The target is a gp6-like head-tail connector protein from a Lactococcus phage, and the sequence shown may be one domain of it. Proteins of this family help join the phage head to its tail. The binder is an antibody Fv, with a heavy chain (HC) and a light chain (LC). All structures here are modelled, and each effect on binding is a computed judgement from how a structure prediction model rates the interface; nothing is measured.

Target sequence: MDLKEYKEQIKEKLEFLQEPQKPDDAAYMKHYEMVLDFVIDKVLNDVSLYTHIPIEEFPDSIFQTIVMLASNFIDSFGLINDEETNANQDIKEISEGDTKVVYADKRLRLQQSLSSSSINGNFTALLNSVRRLP

Starting Fv, the first baseline: VH: QVQLQQSGPELVRPGASVKMSCKASGYKIEFQYIHWVKQRPGQALEWIGMIDSQDGETTLNQKFRGKATLNVDKSSNTAYMQLSSLTSEDSAVYYCARRMISKAYWGQGTTLTVSS VL: DIQMTQSPASLSASVGETVTITCRASENRKKILTWYQQKQGKSPQLLVYNADFLAEGVPSRFSGSGSGTQFSLKINSLQPEDFGGYFCQHYSRTSSTFGGGTKLEVK

Folding the sequences together gives this model.
């Protein structure tokens, strides 16, 4: 498997599942691209650790599962589109230094995501079916 | 490098159908969205539609509903488009393409000539 | 149903000149607009995405701008390889509409 191409195919699917809400904002788009790349790498590593399969040896049957785990991970931590944060947060509470507070909040979410597994119980049946023993 | 290799030129009569192919190399087509685009000589490009090769789900431009049918054969790593009820208006170059936000990969095009 | 109106349809310029091509959308597009180059007999190549981001490998003499309904592609200091066709595209998950194109010819 060509790993660079495999990641690109995952990213293409994620771009449709996680469409950028502010495509005209340069800072937003840089964050968007960085999050996609980060989440792809994280899910690949988490799935490799879970299945005991090297990334380069992943069976074709788990590709869509990897895409969905990545998409769900993004949603769970609000890494890209935080519509709920904007709607549910007291904008007055963070209106001072809005730019600083927004970036600090997204950085905190990203840091918290580092300690969390991307493996979701809804997808473990397929992963268990291909899992190798140590 | 990513390559999309399209089938050769077609010369067909009005009223016939034609099936053209788009073969991926260097990656698995079953992991792809594949787009199809029409370009008449000297005219703008027209988007025909898209297929999710994983499950065969298609989205067609309303203009091409009933005209174009999109399919994928995972085993040959090839996407297909069939055009039906051909008229002279269908004479064009047809491209398959793969699109990301910051990148696009295009086949070389298949020329279709519909002539009596 | 979004219409894209591109102008000019044809443009003559000399090597070293700066040219601007425009694209107008029938509805507000913000910065969701793509620019392609197409040499005669060749497949399109992506130049600019989201109105003003350069695609990988595209020379910095190309730049995109605009938002809403008015968008421009600027080519500074034309090189011989820049002559050919150019067109804009509205791109979304479920639809795409292309501008009519601009033929850039050497004077």
């Amino acid at each position: 498997m060509d790993l660079k191409e495999y990641k690109e195919q995952i990213k293409e699917k994620l771009e449709f599942l996680q469409e950028p809400q502010k495509p005209d904002d340069a800072a937003y788009m840089k964050h968007y691209e960085m999050v996609l790349d980060f989440v792809i790498d994280k899910v690949l590593n988490d799935v490799s650790l879970y299945t005991h399969i090297p990334i380069e040896e992943f069976p074709d049957s788990i590709f869509q599962t990897i895409v969905m785990l990545a998409s769900n991970f993004i949603d769970s931590f609000g890494l890209i589109n935080d519509e709920e944060t904007n709607a549910n947060q007291d904008i007055k509470e963070i209106s001072e230094g809005d730019t600083k507070v927004v970036y600090a909040d997204k950085r905190l979410r990203l840091q918290q995501s580092l300690s969390s597994s991307s493996i979701n119980g809804n997808f473990t049946a397929l992963l268990n079916s291909v899992r190798r023993l140590p | 490098q990513v390559q999309l290799q399209q089938s050769g030129p077609e010369l067909v009569r009005p009223g016939a159908s034609v099936k053209m192919s788009c073969k991926a190399s260097g990656y698995k087509i079953e992991f792809q969205y594949i787009h199809w685009v029409k370009q008449r000589p000297g005219q703008a490009l027209e988007w025909i539609g898209m297929i999710d090769s994983q499950d065969g789900e298609t989205t067609l431009n309303q203009k091409f509903r009933g005209k174009a049918t999109l399919n994928v054969d995972k085993s040959s790593n090839t996407a297909y488009m069939q055009l039906s009820s051909l008229t002279s208006e269908d004479s064009a170059v047809y491209y398959c393409a793969r699109r990301m936000i910051s990148k696009a990969y295009w086949g070389q095009g298949t020329t279709l000539t519909v002539s009596s | 149903d979004i219409q894209m109106t591109q102008s000019p349809a044809s443009l003559s310029a000399s090597v070293g000149e700066t040219v601007t091509i425009t694209c107008r959308a029938s509805e507000n597009r913000k910065k969701i607009l793509t620019w392609y180059q197409q040499k005669q007999g060749k497949s399109p190549q992506l130049l600019v995405y989201n109105a003003d981001f350069l695609a990988e490998g595209v020379p910095s003499r190309f730049s995109g701008s605009g938002s809403g309904t008015q968008f421009s592609l600027k080519i500074n200091s034309l090189q011989p390889e820049d002559f050919g066709g150019y067109f804009c595209q509205h791109y979304s998950r479920t639809s795409s509409t292309f501008g009519g194109g601009t033929k850039l010819e050497v004077k």

Residues are numbered sequentially along each chain. Binder residues carry the label HC or LC; unlabelled residues belong to the target.

The site is mostly helical. One stretch runs from E5 to F16 and is rich in acids (E5, E8, E12, E15), with K11 and K13 among them. A26, M29, Y32 and E33 form a second patch, D60, F63 and Q64 a third, and the loop residues E19 to D24 complete the site. In the starting model, HC R98 forms salt bridges with E5, E8 and E12, HC D52 pairs with K13, and HC I101 packs against E15, P20 and Y32. LC F53 covers A26 and M29, while LC R93 lies against F16 and E19.

### HC F31N/Q54D

Here is the call for HC F31N/Q54D: predicted binding is sharply down. HC F31 packs against Y6, Q9, D60 and F63; N31 keeps Q9 and F63 and adds a hydrogen bond to Q9. At HC position 54, Q makes only marginal contact, whereas D54 hydrogen-bonds to Q64. Hydrogen bonds from HC Q32 to E12 and from LC R93 to the backbone of F16 disappear. The contacts do not show which mutation matters more. The baseline stays.

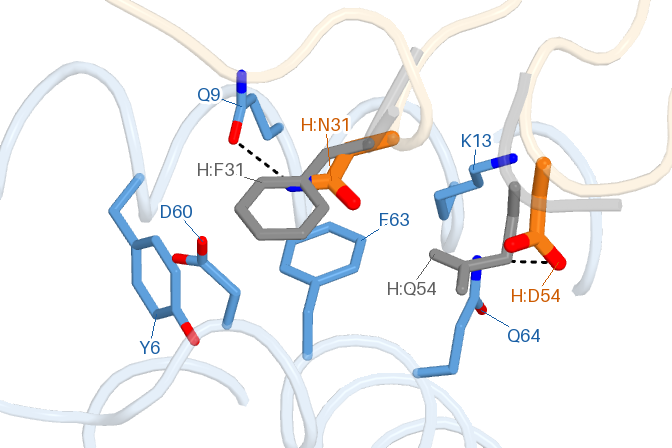
HC F31N and Q54D near Y6, Q9, K13, D60, F63 and Q64, with the old side chains gray, the new ones orange and the target residues blue. Only one of the repeated predictions is pictured each time, with dashes for its possible hydrogen bonds; a bond that most other predictions lack is treated as absent in the text.

### HC M100K/LC R93V

For variant HC M100K/LC R93V, predicted target affinity is much lower than the baseline's. HC M100 lies over E8, K11, E12 and E15, and LC R93 packs on F16 and E19 while hydrogen-bonding to the backbone of F16. The mutant yields no pose reliable enough to read new contacts from. V93 cannot replace the arginine's charge or side-chain hydrogen bond, which may contribute, but the two mutations are not separated. The baseline is unchanged.

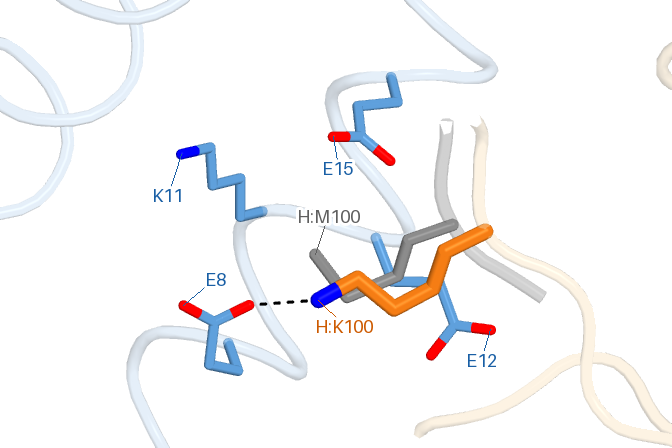
HC M100K beside E8, K11, E12 and E15.

### HC F31Y/I101T

HC F31Y/I101T appears detrimental to predicted binding. Y31 still packs on Y6, Q9 and F63 and gains a hydrogen bond to D60. T101 keeps its backbone hydrogen bond to E15 and adds another to that residue, but loses P20 and Y32. Hydrogen bonds from HC Q32 to E12 and HC Y105 to E8 also vanish. The smaller, more polar T101 plausibly covers the nonpolar patch less well, though F31Y may share the blame. The baseline holds.

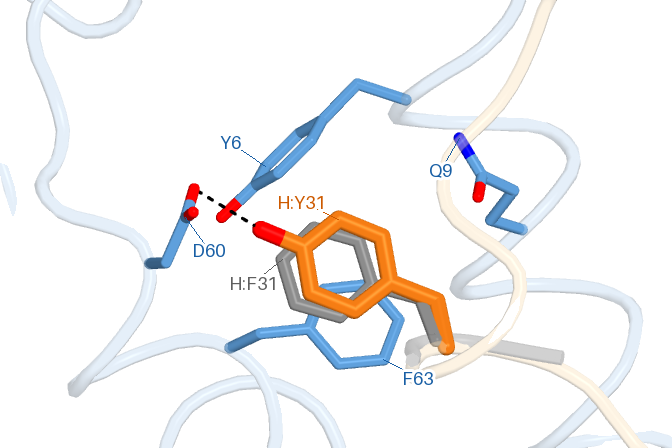
HC F31Y beside Y6, Q9, D60 and F63.

### HC Y27N/I101H

The sequence containing HC Y27N/I101H is predicted to bind the target more loosely. HC Y27 packs on E5 and Q9, contacts that N27 hardly makes. H101 swaps P20 and Y32 for K11 and E33, with hydrogen bonds to E15 and E33. HC S102 gains hydrogen bonds to E8, while HC R98 loses its salt bridge with E12. The new polar contacts seem not to repay the lost packing, whichever mutation costs more. The baseline remains.

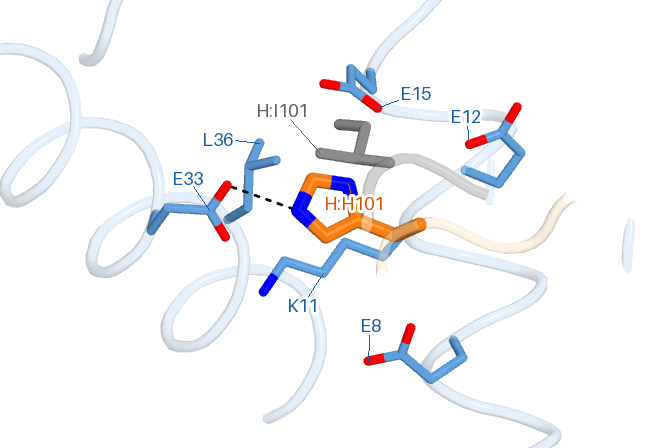
HC I101H near E8, K11, E12, E15, E33 and L36, with the old binder laid onto the new pose.

### HC R98Y/I101L

The annotation for HC R98Y/I101L reads: probably a much worse binder, as predicted. The starting R98 bridges E5, E8 and E12, and I101 packs on E15, P20 and Y32. No trustworthy pose emerges for the mutant, so its contacts are unknown. Tyrosine has no positive charge to offer three glutamates, a likely part of the loss, though I101L is not tested alone. The baseline is retained.

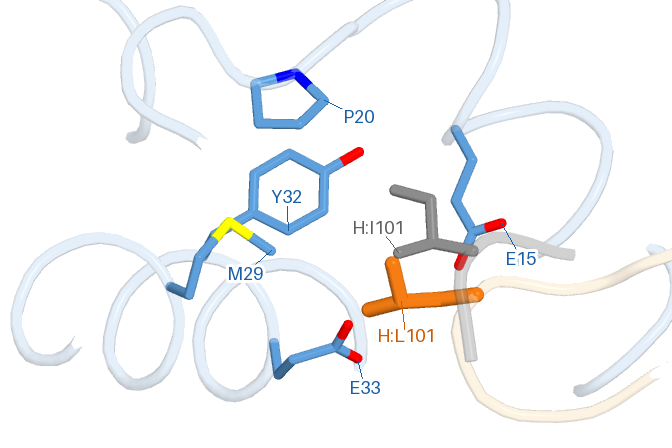
HC I101L near E15, P20, M29, Y32 and E33, with the variant laid onto the earlier design's pose.

### LC I32L/F53L

Relative to the baseline, LC I32L/F53L probably binds worse, by prediction. L32 still packs on P23, as I32 does. F53 packs on A26 and M29, but L53 has no stable target contact. LC K30 gains contacts with P23 and D24 and a hydrogen bond to the backbone of Q21, while HC Q32 loses its hydrogen bond to E12. The loss of the larger aromatic at LC position 53 is the likelier cause, though not an isolated one. The baseline stays.

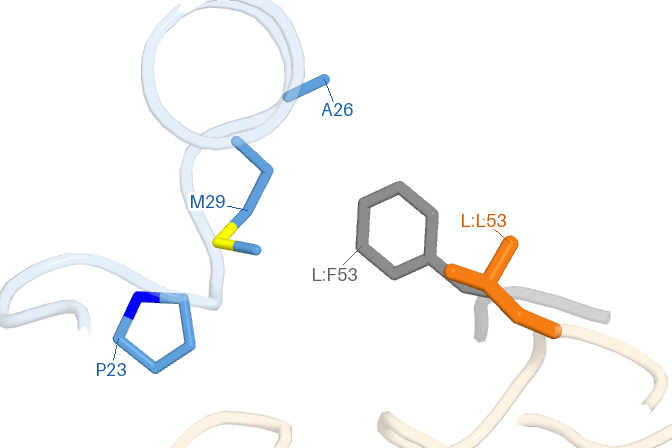
LC F53L beside P23, A26 and M29.

### HC F31N/Q32T

The call for HC F31N/Q32T: predicted binding is up. N31 hydrogen-bonds to Q9 and packs on Q9 and F63, giving up Y6 and D60. Q32 packs on Q9 and hydrogen-bonds to E12; T32 simply packs on E12. The backbone hydrogen bond from HC K28 to Q9 is lost. The contacts alone do not explain the gain, but N31 is evidently tolerated here, which casts more suspicion on Q54D in the earlier pairing. This mutant becomes the baseline.

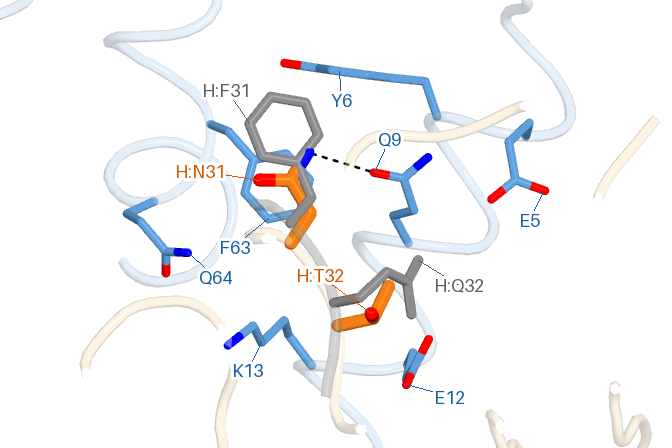
HC F31N and Q32T near E5, Y6, Q9, E12, K13, F63 and Q64.

### HC Y27K/LC R93E

Variant HC Y27K/LC R93E has a predicted affinity far below the baseline's. In the baseline, Y27 packs on E5 and Q9, and LC R93 forms a salt bridge with E19 as well as touching F16. The mutant gives no dependable pose. E93 would bring a negative charge towards E19, a plausible source of repulsion, but Y27K could also contribute. The baseline is kept.

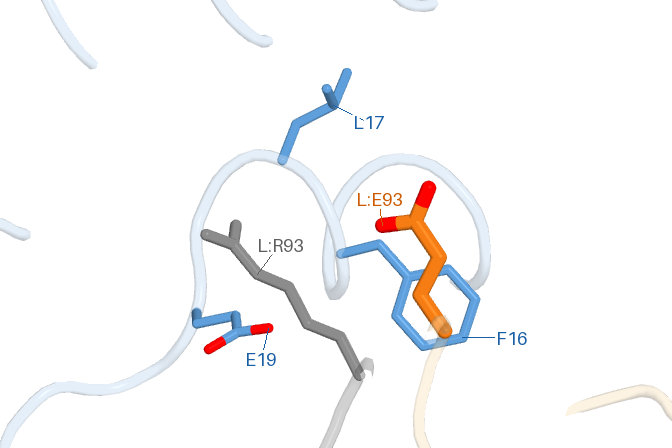
LC R93E beside F16, L17 and E19.

### HC Y33L/LC K30S

HC Y33L/LC K30S appears detrimental to predicted binding. L33 retains the backbone hydrogen bond to E12 and packing on F16 but loses packing on E12 and K13. S30 exchanges P23 for Q21, including a hydrogen bond to its backbone, and LC R93 loses its salt bridge with E19. Leucine's lack of an aromatic ring may explain the thinner packing at HC position 33; K30S remains a possible contributor. The baseline stands.

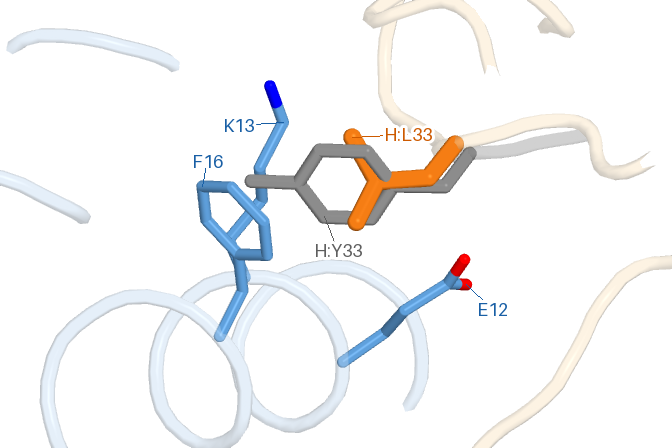
HC Y33L beside E12, K13 and F16.

### HC Y27I/I101V

The sequence containing HC Y27I/I101V is predicted to bind more loosely. I27 keeps Q9 but not E5, and V101 keeps E15 with its backbone hydrogen bond but not P20 or Y32. HC T32, HC M50 and LC S67 also drop contacts with E12, F16 and D24 respectively. Both new side chains are smaller, which fits the reduced packing, but their effects are not separated. The baseline does not change.

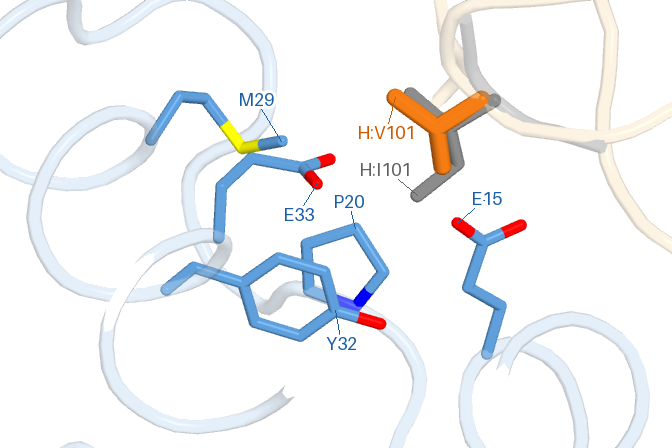
HC I101V near E15, P20, M29, Y32 and E33.

### HC Y27D/I101V

The annotation for HC Y27D/I101V: probably a much worse binder, again a prediction. The baseline contacts at stake are those of Y27 with E5 and Q9 and of I101 with E15, P20 and Y32. No pose is reliable enough to show what replaces them. Since I101V is shared with the preceding mutant, the deeper drop points to D27 being worse than I27, plausibly because its negative charge faces E5. The baseline is retained.

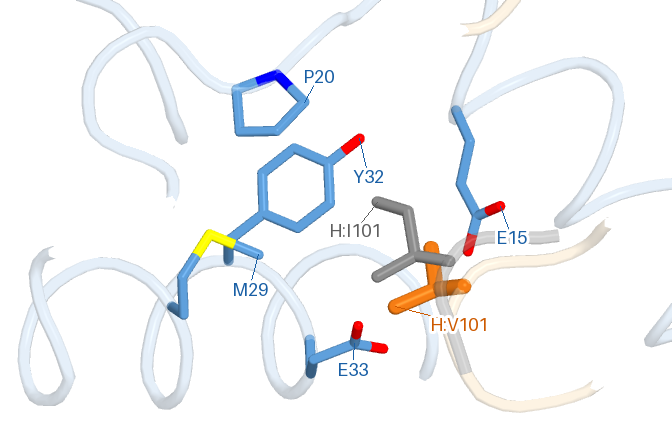
HC I101V near E15, P20, M29, Y32 and E33, with the variant laid onto the earlier design's pose.

### LC I32V/R93K

Relative to the baseline, LC I32V/R93K probably binds about the same, by prediction. V32 makes only slight contact with P23, where I32 packs. K93 still packs on F16 and E19 and keeps the backbone hydrogen bond to E19, but loses the side-chain hydrogen bond to the backbone of F16 and the salt bridge with E19. The pair is tolerated, although opposing effects could be hidden within it. The baseline is not replaced.

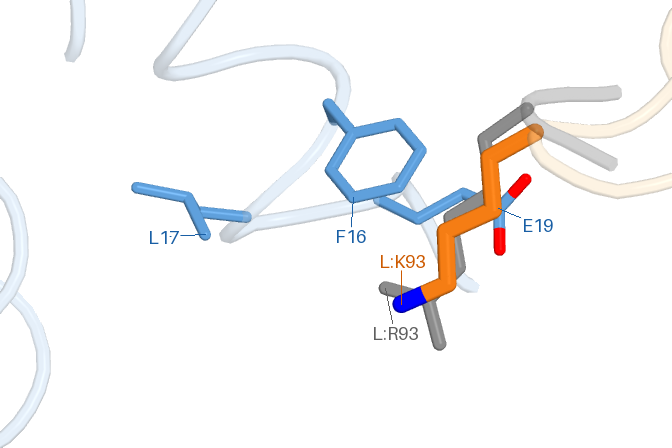
LC R93K beside F16, L17 and E19.

### HC Y33F/LC R93K

The call for HC Y33F/LC R93K: predicted binding is up. F33 preserves every listed contact of Y33: the backbone hydrogen bond to E12 and packing on E12, K13 and F16. K93 packs only on F16, without the arginine's contacts to E19, and HC M50 loses F16. The contacts do not account for the gain, though they suggest that the tyrosine hydroxyl is dispensable. This mutant becomes the baseline.

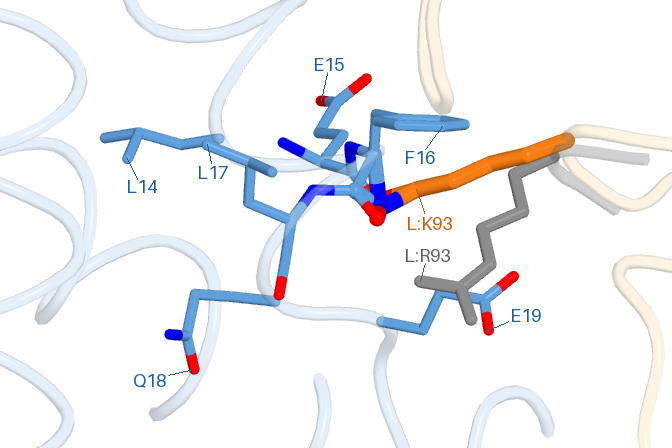
LC R93K near L14, E15, F16, L17, Q18 and E19.

### HC I101E/LC N50Y

Variant HC I101E/LC N50Y has a much lower predicted affinity than the baseline. I101 now packs on E15, P20, M29 and Y32; E101 retains only E15, a residue of like charge. Y50 packs on M29, as N50 does. HC R98 and HC M100 lose packing on E12 and K11, and LC F53 loses A26. Repulsion between E101 and E15 is a reasonable suspect, with N50Y not excluded. The baseline stays.

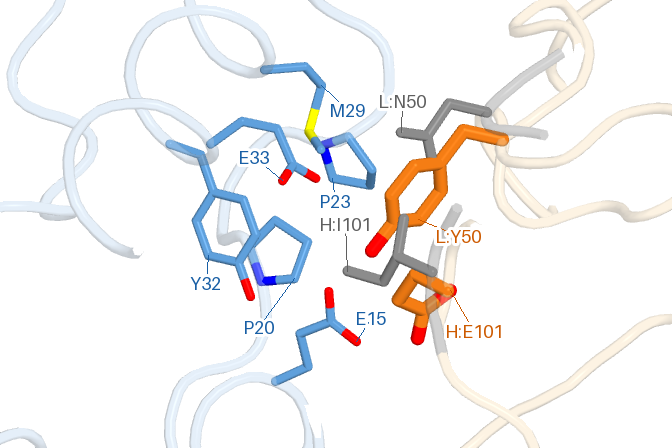
HC I101E and LC N50Y near E15, P20, P23, M29, Y32 and E33.

### HC I34M/M100S

HC I34M/M100S appears inconsequential for predicted binding. Neither I34 nor M34 has a steady target contact. M100 packs on E8, K11 and E12, whereas S100 keeps only E12. HC F33 loses its contacts with E12, while HC T32 gains Q9 and HC K103 gains packing on E8 but comes near the like-charged K4. These gains and losses may offset one another. The baseline remains as it was.

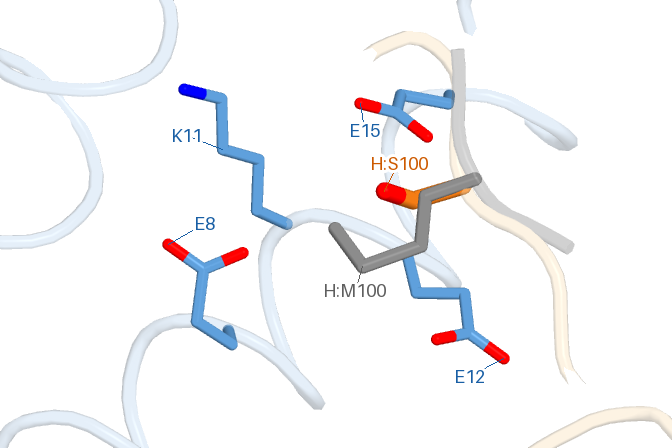
HC M100S beside E8, K11, E12 and E15.

### Resulting design

The overall best design carries HC F31N/Q32T/Y33F and LC R93K, and is predicted to bind better than the starting Fv.

Final sequence: VH: QVQLQQSGPELVRPGASVKMSCKASGYKIENTFIHWVKQRPGQALEWIGMIDSQDGETTLNQKFRGKATLNVDKSSNTAYMQLSSLTSEDSAVYYCARRMISKAYWGQGTTLTVSS VL: DIQMTQSPASLSASVGETVTITCRASENRKKILTWYQQKQGKSPQLLVYNADFLAEGVPSRFSGSGSGTQFSLKINSLQPEDFGGYFCQHYSKTSSTFGGGTKLEVK

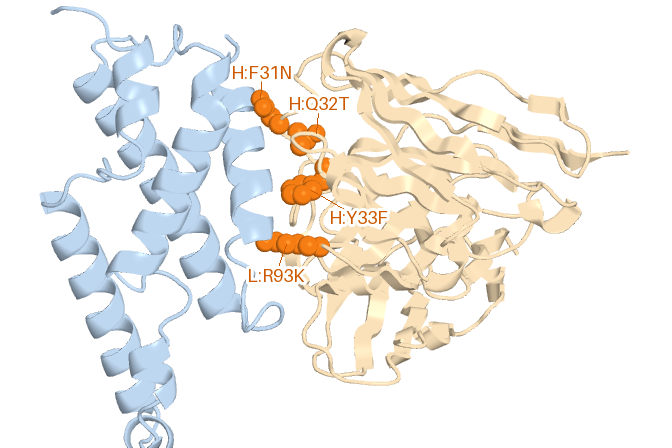
The whole final complex, with the target pale blue, the binder pale orange and the side chains that differ from the start shown as orange spheres.

### What this target wants from a binder

The predictions favor a positive charge facing the acidic helix: HC R98 bridges E5 and E12 in the final model, HC K103 pairs with E8, and the one replacement of R98 coincides with a large loss. They also favor isoleucine at HC position 101, against E15, P20, M29 and Y32. Threonine, histidine, leucine, valine and glutamate all accompany poorer predictions there, though always beside a second mutation.

An aromatic suits HC position 33, where phenylalanine serves and leucine does not appear to, and LC position 53, over A26 and M29. Tyrosine is the safest choice at HC position 27; its four replacements all fall in losing pairs, and aspartate looks worse than isoleucine. HC position 31 accepts asparagine in the better designs, beside threonine at position 32. At LC position 93, lysine is compatible with good predictions, while valine and glutamate occur only in much worse pairs.

New acids near E5, E15 or E19 are best avoided, and HC Q54D deserves caution. HC M100 is less clear: serine is tolerated in one pair, while lysine appears in a much worse one. A new hydrogen bond is no guarantee of a gain if nonpolar coverage is lost with it.